Minibinder substitutions against a Uma2 family endonuclease

A methionine near the target's N terminus lay at the heart of this site, offering a flexible, nonpolar side chain from a strand whose backbone was open to pairing. The target was a Uma2 family endonuclease from a Planctomycetota bacterium, possibly a single domain of it, and the binder had 76 residues. None of these binders was made or assayed, so all structures and binding effects are predictions.

Target sequence: MSLPDEPAASEEKPMRAVMYEVPQELLVQRRKIGADRWDEMWDGVLHMVPCPNSDHQELEGQIEFELRRLWLPRTGGRVLHQMNVARPGRWPNDYRIPDIVLLMPERCSRDRKQYIEGGPDVAIEIRSPGDETYEKLPFYAEIGVRELWVVDRDSKAVEVHALEGDAPRAVPWDVEGWIASAATALELRTSGTRVEMRWQGER

Starting binder sequence: MEIDEELQKAFSEFLEVYLPVLSDEETFPLFKKFVKDYLEISDDQAKYLYRLFKEIYKIEKKTGKPLDVEVIINEE

Computed backbone of the complex, before any changes:
Amino acid sequence: MSLPDEPAASEEKPMRAVMYEVPQELLVQRRKIGADRWDEMWDGVLHMVPCPNSDHQELEGQIEFELRRLWLPRTGGRVLHQMNVARPGRWPNDYRIPDIVLLMPERCSRDRKQYIEGGPDVAIEIRSPGDETYEKLPFYAEIGVRELWVVDRDSKAVEVHALEGDAPRAVPWDVEGWIASAATALELRTSGTRVEMRWQGER
Amino acid sequence: MEIDEELQKAFSEFLEVYLPVLSDEETFPLFKKFVKDYLEISDDQAKYLYRLFKEIYKIEKKTGKPLDVEVIINEE
Repeated sequence: MSLPDEPAASEEKPMRAVMYEVPQELLVQRRKIGADRWDEMWDGVLHMVPCPNSDHQELEGQIEFELRRLWLPRTGGRVLHQMNVARPGRWPNDYRIPDIVLLMPERCSRDRKQYIEGGPDVAIEIRSPGDETYEKLPFYAEIGVRELWVVDRDSKAVEVHALEGDAPRAVPWDVEGWIASAATALELRTSGTRVEMRWQGER
Repeated sequence: MEIDEELQKAFSEFLEVYLPVLSDEETFPLFKKFVKDYLEISDDQAKYLYRLFKEIYKIEKKTGKPLDVEVIINEE
């Protein structure tokens, strides 16, 4: 049974919760009823992340499709979505769920089926308003992710954050709006409602 | 926006009164009216709060240990 929608002037905003000192009984119950699908554990602190809306999911699907079309056949790696990524030795007490992860063949052994142990080569986050995407950047850098891509859900703006080296660094775009991803050898650009991708040097 | 601690306590106390004696179908409409008196939120957000604080109620009753939670309404 659905309730009538409020007019467009009303903004329905997702809620989230952060719980300190989480009892195991709560985690067990949440898993039993399927409420934990989007949960993250940040060094023992439970983050109850809201389900992404349809705009988020459609953009995620578009990005994954381009990666599976372009990147996957040439590299032989893996493209996974909604995969637990854990700090080595800390599963399940310290993990995040990036929207998409890319693994080059050299890192495929990090896949422990229920989670990736340590950094994938690339983590991709579609940022919803008010979420914790940027707060996760240090986590990804610390576990050895080479790049974090942040794509704004609404504007489709793309950021590539290079995480190798002394500090995270935003990769600049060129005069035509393309951002080069060293980790994938792709270039990325916002094109209307889509994230456009091409191989570097292939026009 | 974070929901302040006194308001969260009121939500928990509300459920402590009604969950032992009412069904979900009876409790949620009362809870929704109660929380909407304090917060400008949608029916879906009221349902989120109901589910969350019901989970808290069940675990606190089972373990005897109060849970420390921050509840945030994403702004924008």

That methionine was the target's M15. In the starting model, the binder's third helix placed Q45, Y48 and L49 against it and ran on toward the target helix bearing E25, L26 and R30. The binder's strand lay alongside the target's, with backbone hydrogen bonds from binder positions 70, 72 and 74 to V18, R16 and P14. Substitutions below are all in the binder, and each design was built on, and compared with, the best design so far.

The first design combined D to V at position 44, L to I at position 67 and E to N at position 76. Computed binding stayed about level, and the starting design was kept. V44 removed a negative charge from beside the target's E12 but also gave up that contact, while N76 left the target's P129. I67 lay against the target's M19 and P23 as leucine had, suggesting that either nonpolar shape suited that patch.

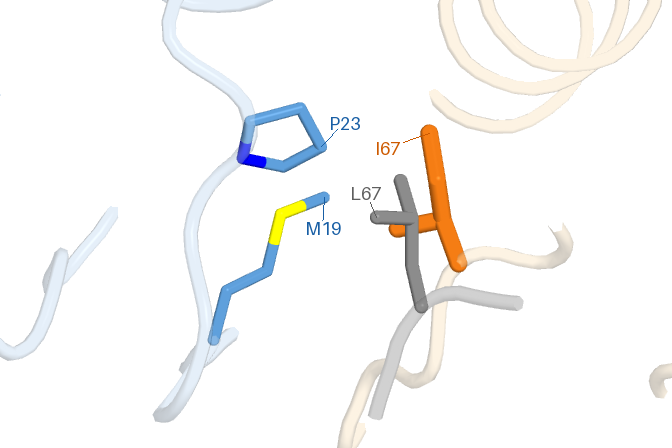
L to I at position 67 beside the target's M19 and P23, with the old side chain gray, the new one orange and target residues blue. These views use one predicted model apiece and draw its polar contacts as dashes; the text goes by what most predictions agree on, which may be fewer bonds.

With L to G at position 49, V to A at position 71 and E to R at position 75, computed binding went down sharply, and the design was dropped. The binder could not be placed reliably on the target. L49 had rested against the target's M15, whereas V71 and E75 had only grazed the target. Glycine removes that nonpolar contact and tends to destabilize a helix, making it a plausible but unproven cause.

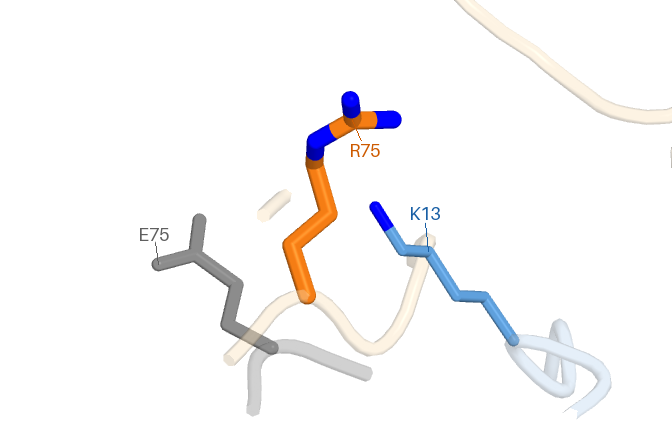
E to R at position 75, shown with the target's K13.

L to Q at position 52, V to L at position 69 and I to A at position 73 had a strongly negative predicted effect and were discarded. Q52 traded leucine's contact with the target's M48 for a hydrogen bond to R30. L69 reached the target's A17 and M48 as well as M19, and A73 still met M15 with a much smaller side chain. A polar group at 52, crowding at 69 or lost bulk at 73 could each have contributed.

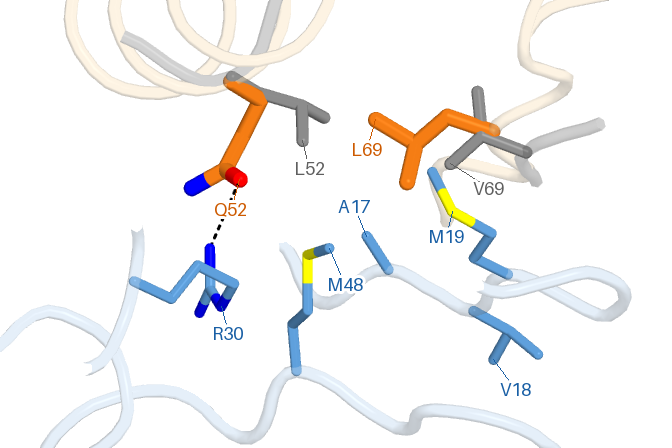
V to L at position 69 and L to Q at position 52, with the target's A17, V18, M19, R30 and M48.

Another design carried D to T at position 44, L to I at position 67 and E to N at position 76. The predicted effect was neutral, so it was not adopted. T44 only brushed the target's E12, I67 preserved the contacts with M19 and P23, and N76 again left P129. Neither valine nor threonine had brought a gain at 44, so the like charges there were probably no great burden.

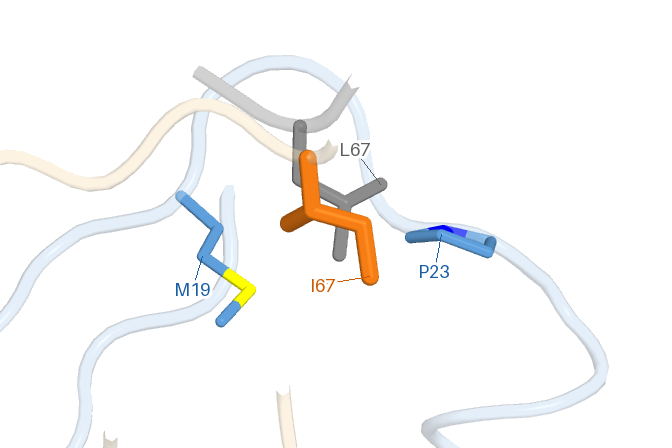
L to I at position 67, next to the target's M19 and P23.

D to Q at position 43 and L to F at position 49 sent computed binding down, and neither was kept. Position 43 lost only a glancing contact with the target's L3. F49 still lay against the target's M15, so the contacts gave no clear explanation, although a rigid ring may have fitted there less well than leucine.

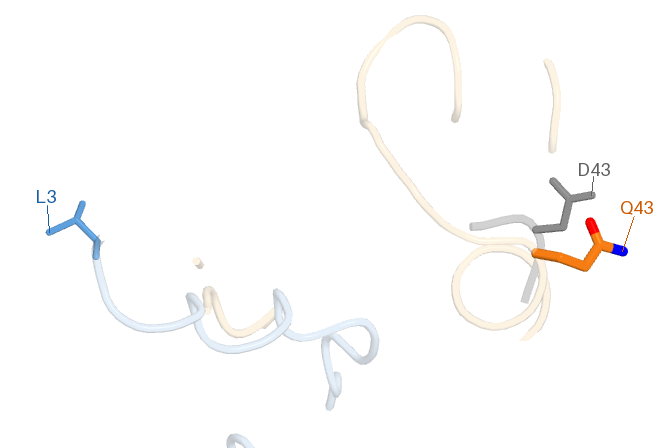
D to Q at position 43, shown with the target's L3.

For Q to Y at position 45, L to Y at position 52 and E to Q at position 76, the predicted effect was strongly negative, and the starting design stayed in place. No dependable model of the complex emerged. Q45 had hydrogen-bonded to the backbone of the target's K13 and touched M15, L52 had met the target's M48, and E76 had met P129. Two bulky rings on the helix's binding face may have been more than the site could accommodate.

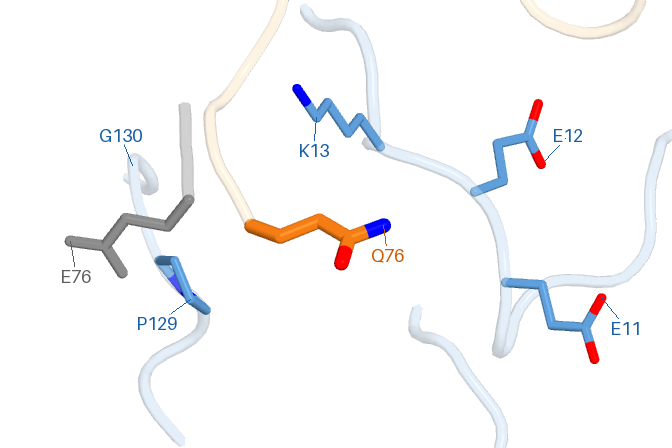
E to Q at position 76, with the target's E11, E12, K13, P129 and G130.

Pairing E to T at position 55 with E to N at position 76 left computed binding essentially unchanged, and the pair was set aside. E55 had formed a salt bridge with the target's R30, while the shorter T55 settled against L26 and Q29. N76 again made no lasting contact. The salt bridge therefore seemed dispensable, perhaps because the new packing made up for it.

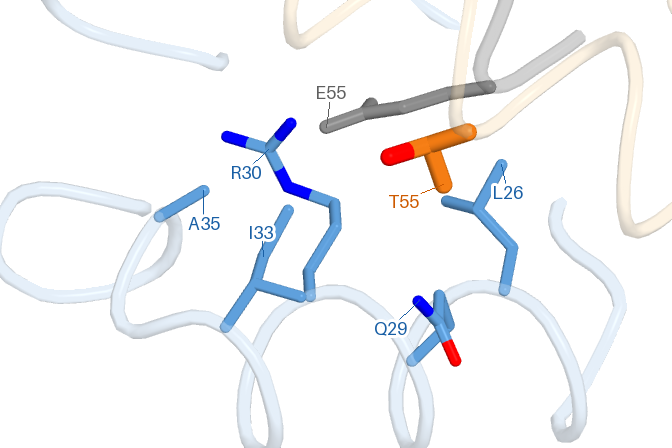
E to T at position 55, among the target's L26, Q29, R30, I33 and A35.

I to L at position 3, L to I at position 49 and E to D at position 76 made no clear difference to computed binding and were not retained. The binder's residue 3 lost a marginal contact with the target's M15, and D76 only just reached P129. I49 stayed against M15, consistent with that position accepting an aliphatic side chain of leucine's size.

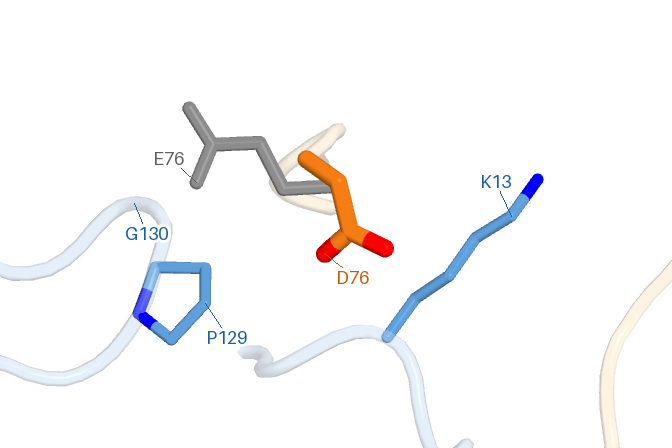
D in place of E at position 76, with the target's K13, P129 and G130.

With Y to F at position 48 and E to R at position 70, computed binding went up, and this became the best design so far. Y48 had touched the target's M15 and R16 and hydrogen-bonded to the backbone of A17. F48 gave up that bond but nestled among the target's M15, A17, M48, V49 and P50, a nonpolar pocket that plausibly suited a ring with no hydroxyl to bury. R70 lost glutamate's hydrogen bond to the target's Y20, yet still lay against it and kept the backbone pairing with V18. Neither substitution was tried alone, so the credit could not be divided.

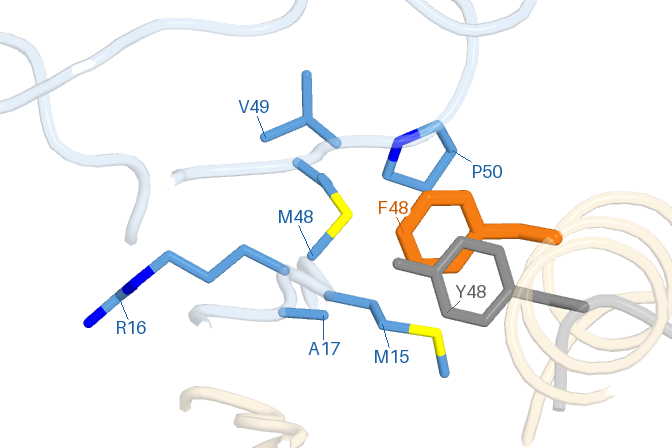
Y to F at position 48, with the target's M15, R16, A17, M48, V49 and P50.

The next design added E to T at position 55, V to I at position 71 and I to Y at position 73. The predicted effect was positive, and all three were carried forward in a new best design so far. T55 again exchanged the salt bridge with the target's R30 for contact with L26 and Q29, and I71, like valine, only skimmed the target's strand. Y73 met the target's K13 and M15 as isoleucine had, possibly covering them better with its broad ring. Nearby, the binder's E40 reached K13, and its R51 gained a hydrogen bond to the backbone of the target's I33. No single substitution could be credited.

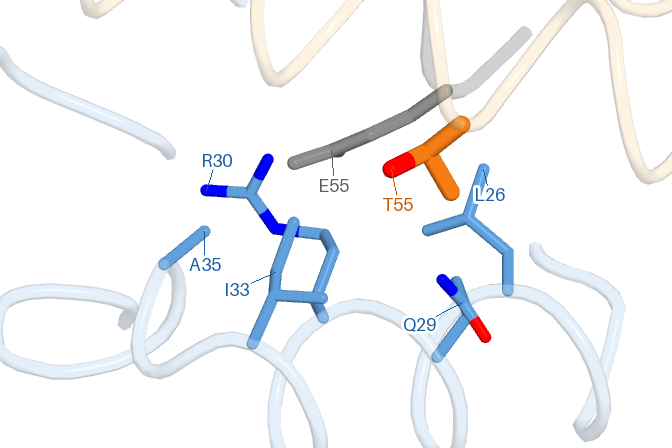
E to T at position 55, shown with the target's L26, Q29, R30, I33 and A35.

Computed binding held roughly steady after L to V at position 19 and I to Y at position 72, so neither was adopted. The binder's position 19, in its first helix, had no persistent contact with the target in either form. Y72 kept the backbone bond and side-chain contact with the target's R16 and also reached V18, without apparent benefit.

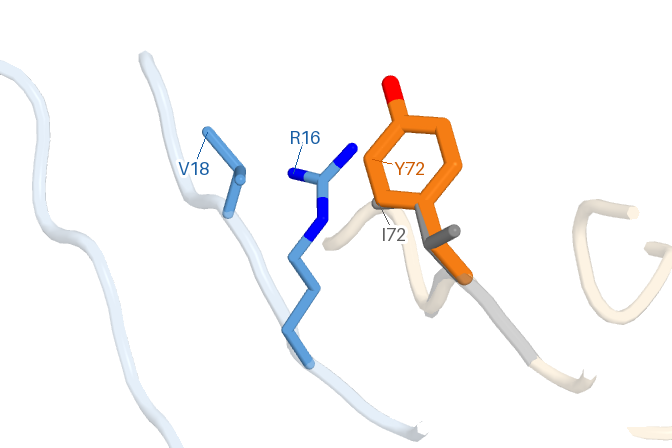
I to Y at position 72, beside the target's R16 and V18.

R to V at position 51 together with I to Y at position 72 had a neutral predicted effect, leaving the best design so far unchanged. R51 had hydrogen-bonded to the backbone of the target's I33 and G34 and lain against A35, whereas valine barely reached that region. Y72 again spanned the target's R16 and V18. The arginine's bonds may have been worth little, as is common where water competes for them.

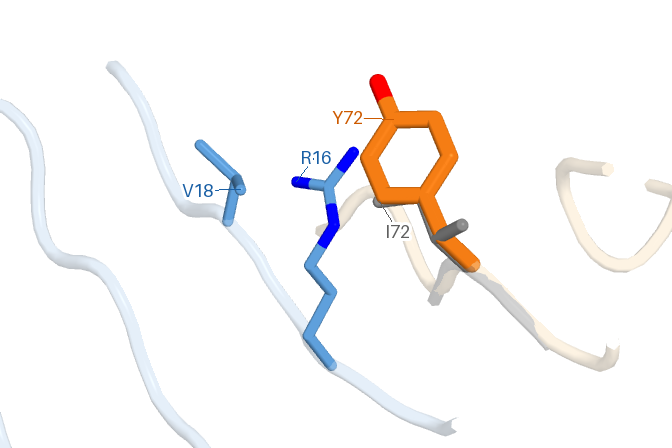
I to Y at position 72, with the target's R16 and V18.

F to I at position 48, R to M at position 51 and N to I at position 74 drove computed binding far down and were dropped. The model gave no trustworthy placement of the binder. F48 had occupied the nonpolar pocket, R51 had bonded to the target's backbone at I33 and G34, and N74 had touched its K13 and paired with P14. Since valine had been tolerated at 51, the missing ring at 48 was a likelier cause, though I74 could not be excluded.

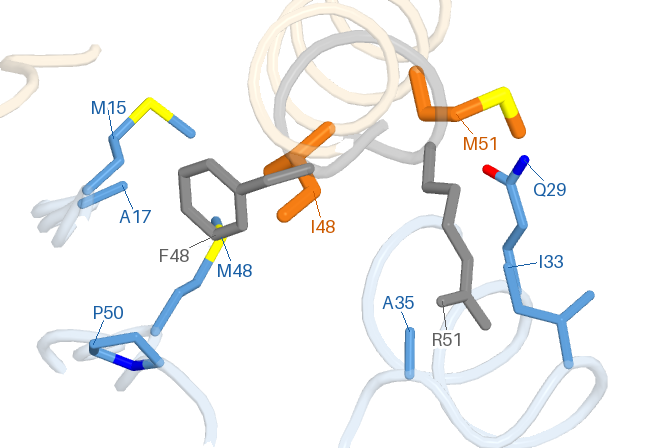
F to I at position 48 and R to M at position 51, with the target's M15, A17, Q29, I33, A35, M48 and P50.

The predicted effect of L to V at position 52, K to L at position 58 and I to V at position 71 was negligible, and they were not kept. V52 largely withdrew from the target's M48, L58 made firmer contact with Q29 than lysine had, and V71 remained at the margin. Position 52 thus seemed able to take a smaller nonpolar residue, unless L58 masked a loss.

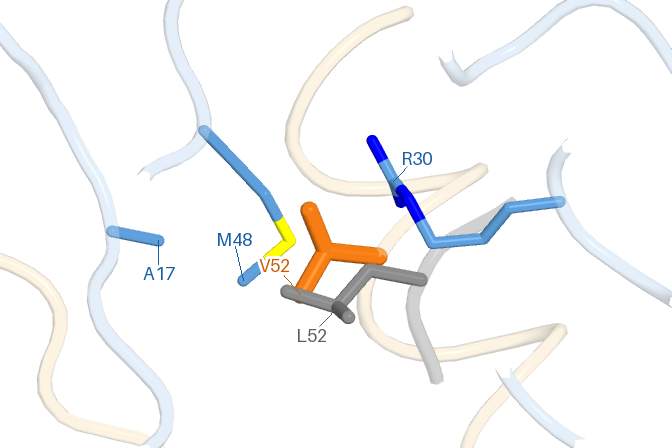
L to V at position 52, near the target's A17, R30 and M48.

When F to I at position 48 was combined with Y to W at position 73 and E to Y at position 75, computed binding went down steeply, and the design was discarded. The complex could not be modelled with confidence. The substitutions removed the ring from the pocket, enlarged the residue over the target's K13 and M15, and eliminated E75's salt bridge with the target's R16. Isoleucine at 48 was common to this design and the earlier one that fell as far, strengthening the suspicion that the ring mattered.

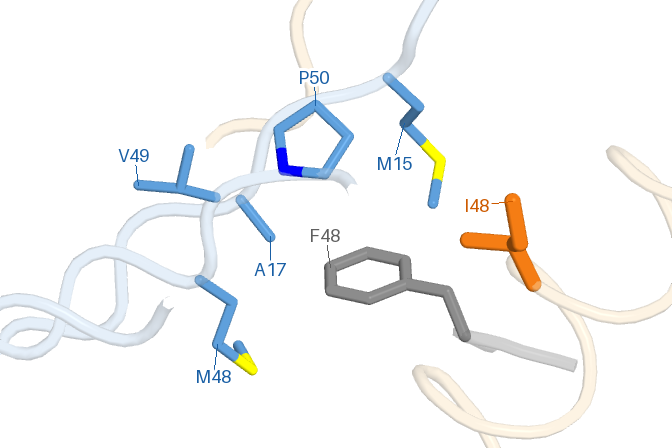
F to I at position 48, with the target's M15, A17, M48, V49 and P50.

F to V at position 48, L to E at position 49 and I to F at position 72 had a large negative predicted effect and were not adopted. V48 lost steady contact with the whole pocket, and E49 put a charge against the target's nonpolar M15. The binder's Q45 also lost its hydrogen bond to the backbone of the target's K13. F72 contacted the target's R16 and V18 much as the tolerated tyrosine had, which pointed to the two helix substitutions as the probable cause.

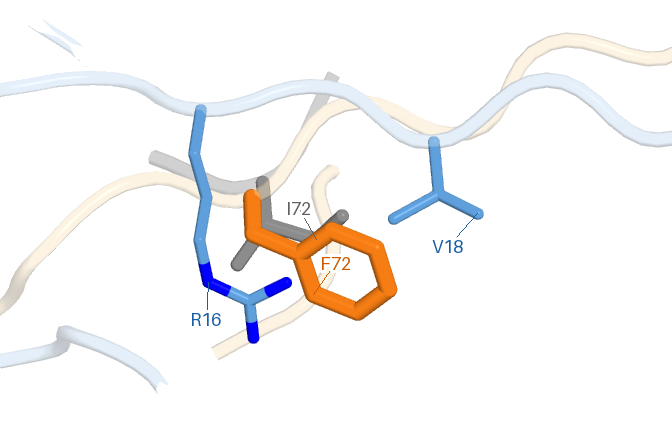
I to F at position 72, beside the target's R16 and V18.

Computed binding scarcely moved with R to V at position 51 and I to V at position 71, and the best design so far stood. V51 again forfeited the hydrogen bonds to the target's I33 and G34, while V71 grazed M15, R16 and A17 as isoleucine had. This supported the view that neither R51's bonds nor I71's extra carbon contributed much.

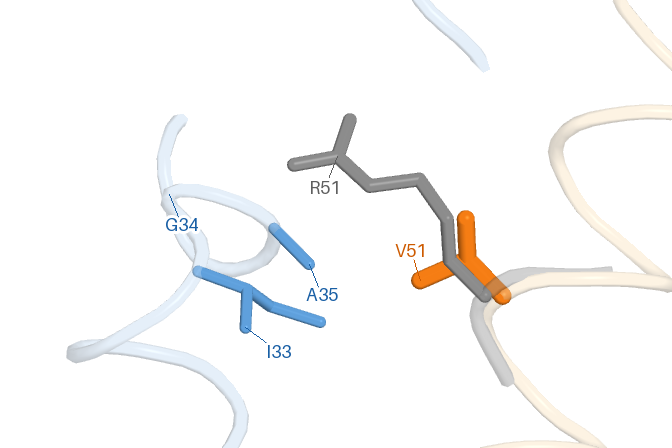
R to V at position 51, with the target's I33, G34 and A35.

For I to Y at position 72 with N to G at position 74, the predicted effect was again neutral, and neither was kept. Y72 added its contact with the target's V18. G74 lost contact with the target's K13 but preserved the backbone bond to P14, and the binder's E75 lost its salt bridge with R16. The backbone pairing apparently mattered more here than those side-chain contacts.

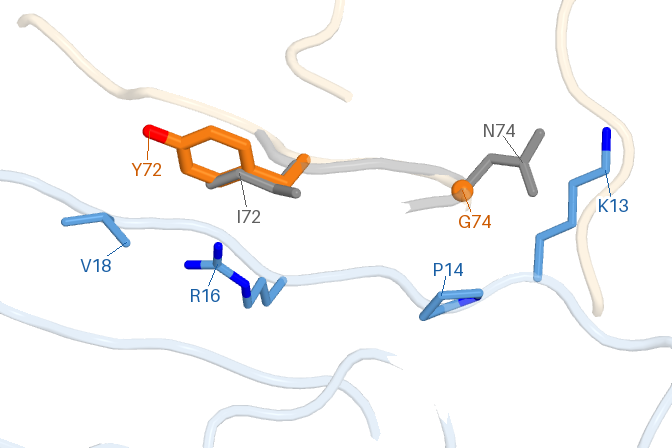
I to Y at position 72 and N to G at position 74, with the target's K13, P14, R16 and V18.

The best design overall carried F48, T55, R70, I71 and Y73. Its computed binding was higher than that of the starting design, and its interface was modelled with confidence.

Final binder sequence: MEIDEELQKAFSEFLEVYLPVLSDEETFPLFKKFVKDYLEISDDQAKFLYRLFKTIYKIEKKTGKPLDVRIIYNEE

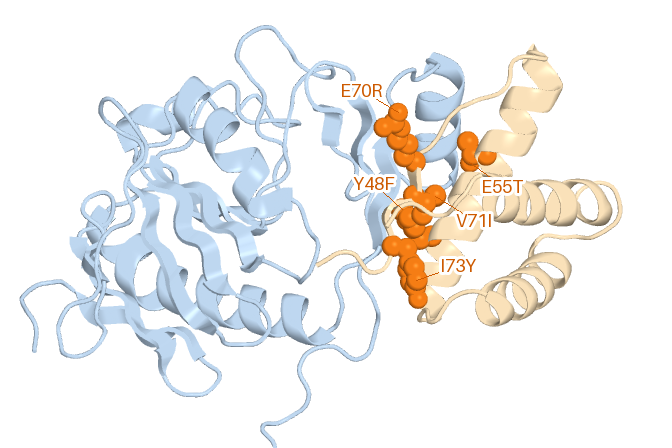
The whole final complex, with the target pale blue, the binder pale orange and side chains that differ from the start as orange spheres.

The predictions favored a binder that surrounded the target's M15 with mostly nonpolar side chains while pairing with its strand. Binder position 48 did best with phenylalanine in the pocket formed by the target's M15, A17, M48, V49 and P50. Position 49 suited leucine or isoleucine, and position 52 leucine or valine. Q45 supplied a hydrogen bond to the backbone of the target's K13, and Y73 covered K13 and M15. Positions 70, 72 and 74 held the strands together through their backbones and accepted varied side chains. The binder's I56, I59, L67 and V69 extended the nonpolar contact toward the target's M19, P23 and L26.

The predictions argued against small aliphatic residues at 48, glycine, glutamate or phenylalanine at 49, and glutamine or tyrosine at 52, although each was seen only alongside other substitutions. The peripheral polar contacts from binder positions 51, 55 and 75 could be given up with little predicted cost.